The surface this antibody covers on its target, a pyridoxamine 5'-phosphate oxidase family protein, centers on a loop rich in charged residues. Around it lie a helix, the N-terminal stretch, several strands and a second loop.

Target sequence: MNDRAPLTDDAIAFIRERAFLIVATADAAGNSDCSYRGRQPRTDGSFEPLVDMPDRRTLVLPDFAGNNLFNTIGNLLVNPAIALLFVDFVRQTTWLVQGRATIDEDAGSRVHLWPDARRYVVVEVEHAQARADAALPPLVLV

Starting antibody Fv: VH: QVQLVQSGAEVKKPGASVKVSCKAFGYTFIGYNIHWVRQAPGQGLEWVGWIFPRLGLTRYAQKFQGRVTMTRDTSISTAYMELSRLRSDDTAVYYCAREAGPYEYWLASWGQGTMVTVSS VL: DIQMTQSPSSVSASVGDRVTIACQASQYVDDNLNWYQQRPGKAPQLLIYKASKLQSGVPSRFSGSGSGTDFTLTINSLQPEDFATYYCQQDYESTFTFGGGTKLEIK

This is the structural model for those sequences.
Amino acid sequence: MNDRAPLTDDAIAFIRERAFLIVATADAAGNSDCSYRGRQPRTDGSFEPLVDMPDRRTLVLPDFAGNNLFNTIGNLLVNPAIALLFVDFVRQTTWLVQGRATIDEDAGSRVHLWPDARRYVVVEVEHAQARADAALPPLVLV
Amino acid sequence: QVQLVQSGAEVKKPGASVKVSCKAFGYTFIGYNIHWVRQAPGQGLEWVGWIFPRLGLTRYAQKFQGRVTMTRDTSISTAYMELSRLRSDDTAVYYCAREAGPYEYWLASWGQGTMVTVSS
Amino acid sequence: DIQMTQSPSSVSASVGDRVTIACQASQYVDDNLNWYQQRPGKAPQLLIYKASKLQSGVPSRFSGSGSGTDFTLTINSLQPEDFATYYCQQDYESTFTFGGGTKLEIK
């Protein structure tokens, strides 16, 4: 079993359907942070994607001005380890993605999926795993 | 209809650089990776790398690390591949290709190819 | 980088024959294996993706199978237009790689 396997097609399909993620990082001393990240609404009432996956090893999430990812960015500057948790309450399944992140400061294009993003967190995926969890509550998004 | 149109043939001396362009038509340029694949005369296909035009993020085959640079200009829907310190064994047809769709990483649309000849 | 080994490097066959081309990956690639056809003087064209799925417009005489490390492309009842070179290619890792190719020639 190769626990450094890239994202499977099942993982990609699961992740692209999510409305939010939980991101975990830590500073150099191991002080942890855990932050929520939802999708940004567009003016037409649709939503921007939560993440993008340009290949099976690369996951990208945006950083917007005024969001609550400040601690996440600060931690990644000194410790690139990152974990992302994706949850489906209806199917009672989670996917945990772990890897190493870098901060991409090239926020100049206004034609991006995320036109208001200042920068991007670029994750090199090292490990991804699904877990069925019958204890997850049957929550739905409104 | 998706179309990728590449720049014309180039003849270069060893040690020089070459920059090949790939102009995209018929789709939203920034939404799809552009790959570069080369083929030396009489030889097979060799993957050079990809660029994600939305972010300018790149991945290169290990063989080309340090010699290849892929860029793009989103205002004119054009991807570029520059190869430096050219050698005679860099003589090849260089293709650009687009992925089939979002999260469909196979190469569904190909440019016509650009012959690059490296000779003294 | 994952190495892709194709066999045979060439094969001679007649119209109507059945041909099988093998591709072996140096490490596990799941079903993330694609097949391309290249006619002389032309750019490659996608035939099969995800080991076994036919690209739109590809005749049903083409089929692909395999997962993990061992893959095959089968062409049933060869037609004159099928005489070309065939390449496998993995998209499992972020650094993609092609096989060396299999040239299919008229006997």

Antibody residues are marked HC (heavy chain) or LC (light chain) and numbered sequentially along each chain, not by an antibody scheme. Unmarked residues belong to the target. All structures and effects on binding are computed, not measured. Each design applies an edit to the running best, initially the starting Fv, and is compared with it.

The first edit is HC Y105→E, in CDR-H3. The tyrosine rests against target I12, P54, D55 and R56 and hydrogen bonds to the backbone of M53. Predicted affinity decreases sharply, and the edit is dropped. The calculation cannot place this variant reliably, so its contacts are unknown. Glutamate probably gives up a broad packing surface while bringing negative charge close to D55.

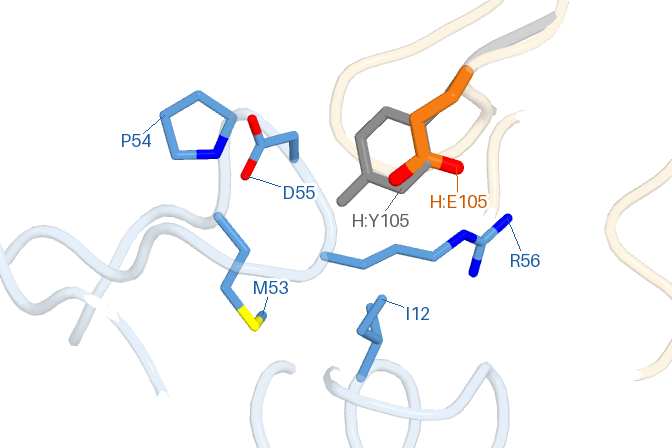
HC Y105→E laid onto the earlier design's pose beside target I12 and M53 through R56, with the old side chain gray, the new one orange and target residues blue. Each close-up shows one of several predicted models, with close polar atoms joined by dashes; some don't hold up in repeat predictions, and the text doesn't count them.

LC E93→W replaces a CDR-L3 glutamate that forms a salt bridge with target R57. It is strongly disfavored by the calculation, so the starting Fv remains the running best. No trustworthy pose emerges. The likely cost is the lost charge pair, though the bulk of tryptophan may add to it.

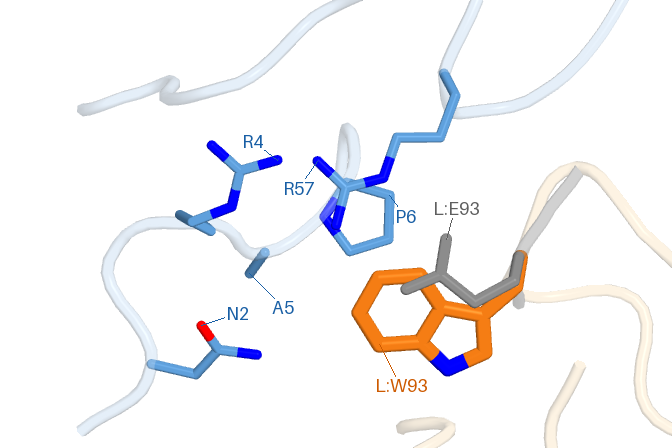
LC E93→W superimposed on the earlier design's pose, with target R4, P6 and R57.

HC Y105→F returns to the tyrosine that contacts I12 and P54 through R56 and bonds to the M53 backbone. This edit is computed to be favorable and is carried forward. Phenylalanine keeps the same packing partners without the hydrogen bond. Together with the glutamate result, this suggests that the ring is what matters. A partly buried hydroxyl must shed water, and its bond may not repay that cost.

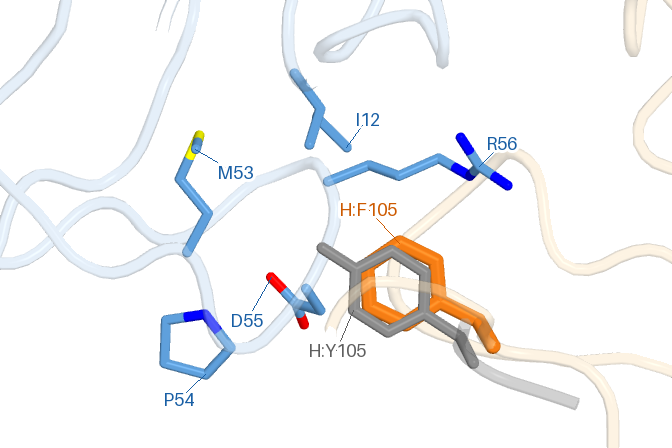
HC Y105→F with target I12, M53, P54, D55 and R56.

In CDR-L1, LC N32→S shortens an asparagine that hydrogen bonds to D9 on the target helix and lies against R56. Predicted affinity falls steeply, and asparagine stays. Serine bonds to R56 but no longer reaches D9, and a salt bridge that the running best makes between HC R59 and D55 also disappears. The position may need enough length to span helix and loop.

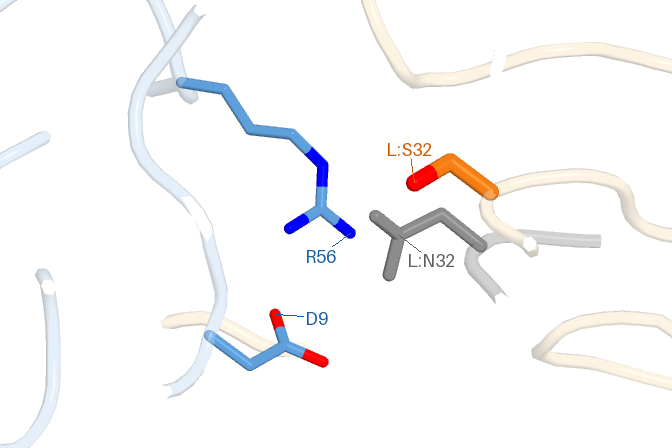
LC N32→S with target D9 and R56.

LC K50→W changes the CDR-L2 lysine that forms a salt bridge with the same D9. The calculation disfavors it, and it is set aside. Tryptophan lies against D9 and donates a hydrogen bond to it, while the HC R59 bridge to D55 is again lost. A neutral donor seems a poor substitute for a positive charge here, perhaps especially because acidic LC D31 also sits near D9.

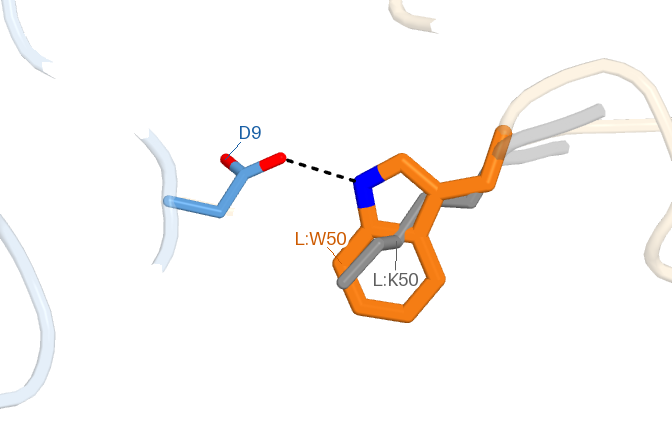
LC K50→W with target D9.

LC E93→R reverses the charge of the glutamate that pairs with R57 and, in the running best, also touches P6. The edit is computed to be highly unfavorable and is not kept. Arginine instead contacts target D3 and bonds to its backbone. LC Y28 and LC Y92 pick up R4 and HC I30 picks up H112, but LC Y92 leaves P6 and LC S94 leaves R57. Both replacements of LC E93 remove its negative charge, which points to the R57 salt bridge as something these new contacts cannot replace.

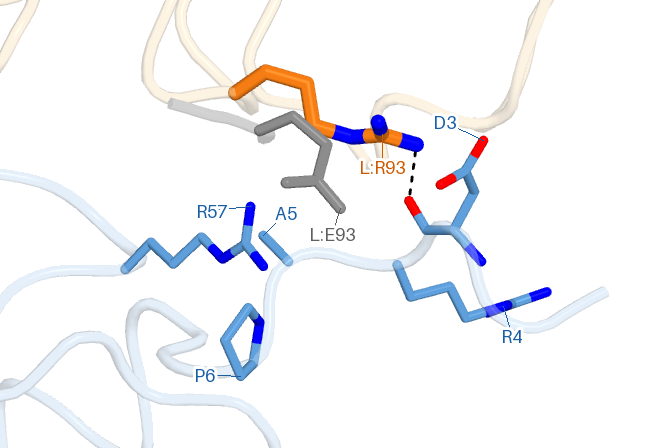
LC E93→R with target D3, R4, P6 and R57.

Back in CDR-H3, HC Y103→L alters a tyrosine that nestles against I12, R16 and M53 and hydrogen bonds to D52. A large decrease in predicted affinity leaves the running best unchanged. The modelled complex is too uncertain to show new contacts. Leucine is shorter and lacks both the flat ring and the hydroxyl, so lost packing, the lost bond or both could be responsible.

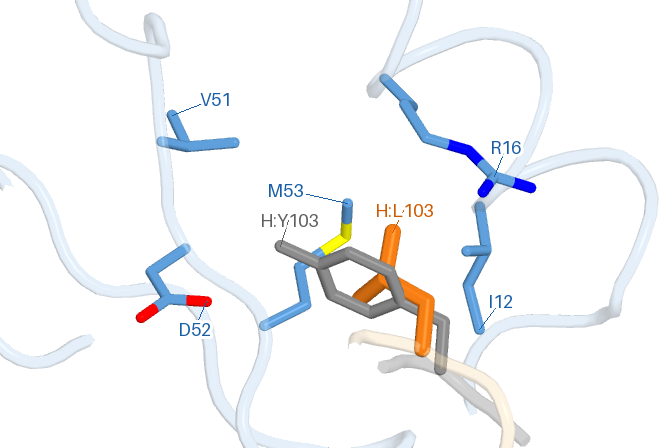
HC Y103→L laid onto the earlier design's pose, with target I12, R16, D52 and M53.

LC T95→E edits a CDR-L3 threonine that makes no persistent contact with the target. Predicted affinity increases, and this design becomes the running best. The glutamate has no consistent target partner either, so the contacts do not explain the gain.

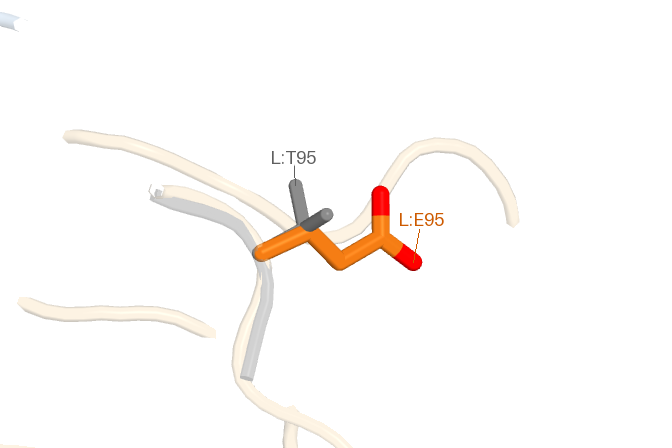
LC T95→E, with no target residue near enough to draw.

In the same loop, LC D91→K replaces an aspartate that holds R56 through both a salt bridge and a backbone hydrogen bond. The calculation strongly disfavors the edit, and aspartate is retained. The backbone bond survives and LC N32 gains a bond to R56, but the salt bridge is gone and LC E93 slips off P6. Turning attraction to R56 into repulsion is the probable cause.

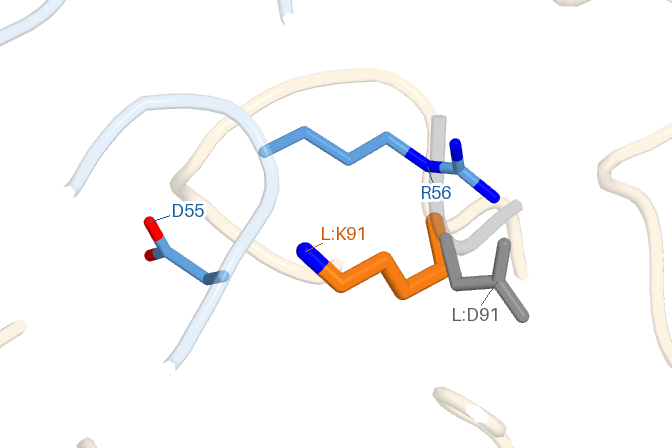
LC D91→K with target D55 and R56.

HC F52→S puts a small polar residue in CDR-H2, where phenylalanine sits against target D52 and P54. It is favored by the calculation and joins the running best. Serine only grazes P54, but HC L55 now lies against both D52 and P54, and HC I30 shifts from V111 to H112. Removing the ring may let the nearby leucine settle onto the target loop, which shows why an edit's neighbors are worth inspecting.

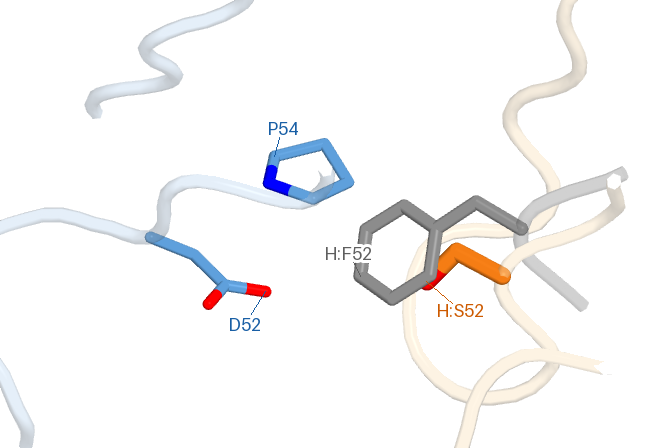
HC F52→S with target D52 and P54.

HC I30→T, in CDR-H1, changes the isoleucine that now touches H112. Predicted affinity is essentially unchanged, and the edit is not adopted. Threonine contacts V111 instead. This part of the interface appears to accept either branched side chain.

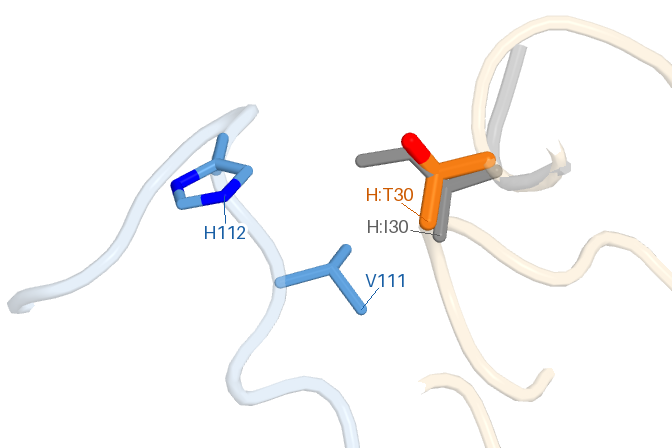
HC I30→T with target V111 and H112.

LC Y92→V trims a CDR-L3 tyrosine that leans on P6. The edit is computed to be about neutral, so tyrosine stays. Valine still reaches P6, suggesting that the ring is dispensable. Across the interface, the backbones of HC R54, HC L55 and HC G56 gain hydrogen bonds to L113, Y120 and R110 respectively, while HC R59 loses its links to D55, T58 and E124. These shifts may offset one another.

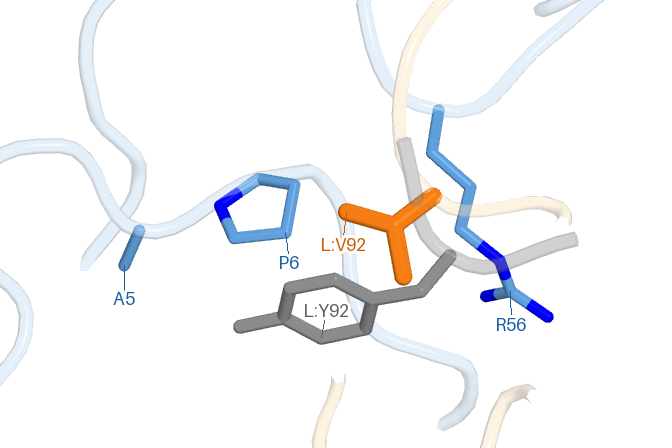
LC Y92→V with target A5, P6 and R56.

HC L57→W enlarges a CDR-H2 leucine that lightly brushes V60, D104, R110 and V122. Predicted affinity decreases, and the running best stands. Tryptophan makes only glancing contact with D104, R110 and V122, while HC L55 trades P54 for R110. The added bulk seems to draw that leucine off the central loop without finding a snug fit of its own.

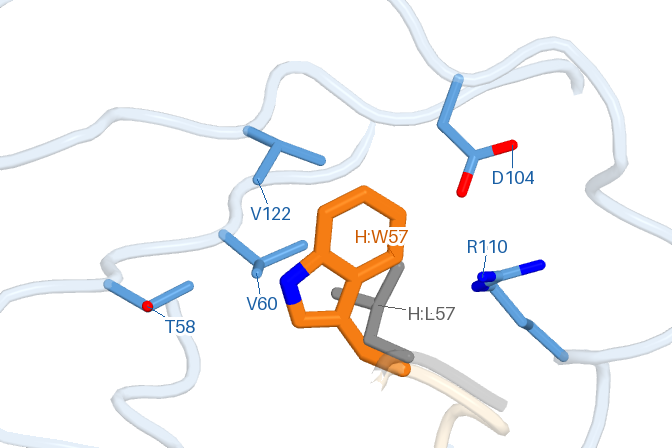
HC L57→W with target V60, D104, R110 and V122.

LC N32→Q lengthens the asparagine that bonds to D9 and lies against R56. The calculation shows no clear preference, and asparagine is kept. Glutamine preserves both interactions and adds a hydrogen bond to R56. Since serine also bonds to R56 but loses D9, reaching D9 looks like the more important job.

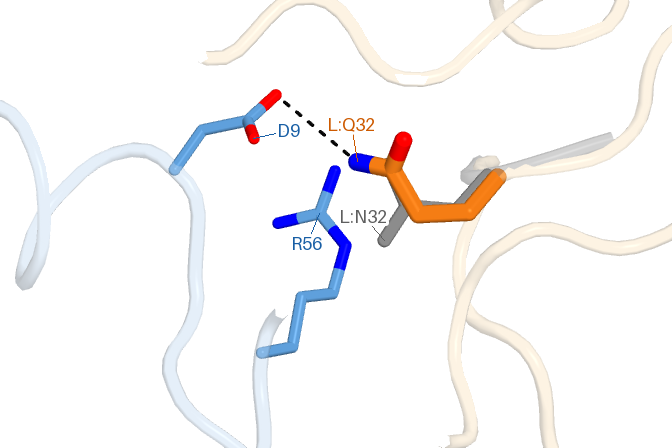
LC N32→Q with target D9 and R56.

The best design overall is HC F52→S + HC Y105→F + LC T95→E. Its predicted affinity is far above that of the starting Fv, and its interface is modelled with confidence.

Final sequence: VH: QVQLVQSGAEVKKPGASVKVSCKAFGYTFIGYNIHWVRQAPGQGLEWVGWISPRLGLTRYAQKFQGRVTMTRDTSISTAYMELSRLRSDDTAVYYCAREAGPYEFWLASWGQGTMVTVSS VL: DIQMTQSPSSVSASVGDRVTIACQASQYVDDNLNWYQQRPGKAPQLLIYKASKLQSGVPSRFSGSGSGTDFTLTINSLQPEDFATYYCQQDYESEFTFGGGTKLEIK

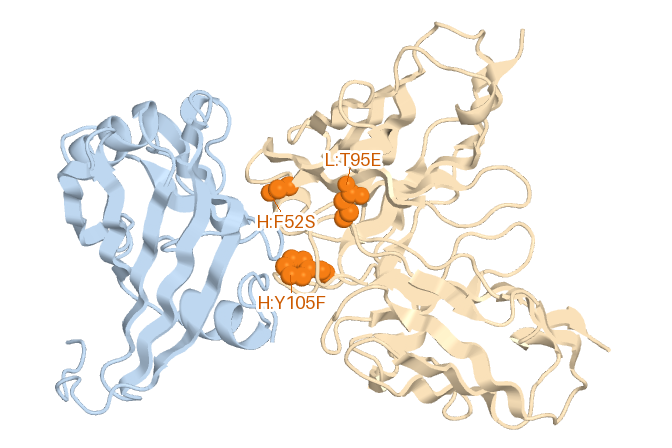
The whole final complex, target pale blue and antibody pale orange, with the side chains of HC F52→S + HC Y105→F + LC T95→E as orange spheres.

Against this target, the predictions favor aromatic rings in CDR-H3 where the helix meets the central loop: tyrosine at HC 103, reaching D52, and phenylalanine at HC 105, over I12 and P54. From the light chain they favor complementary charge, with acids at LC 91 and LC 93 facing R56 and R57 and lysine at LC 50 facing D9, along with an amide at LC 32 that reaches D9. In CDR-H2 they prefer a small serine at HC 52, with HC L55 resting on P54. HC N33, HC W50 and HC R59 also grip the central loop in the model, though no edit tests them. Glutamate is favored at LC 95 for no visible reason, while HC 30 tolerates threonine and LC 92 valine.

The calculations advise against removing or reversing the light chain's paired charges, giving up either of those CDR-H3 rings, shortening LC 32 to serine, or enlarging HC 57 to tryptophan.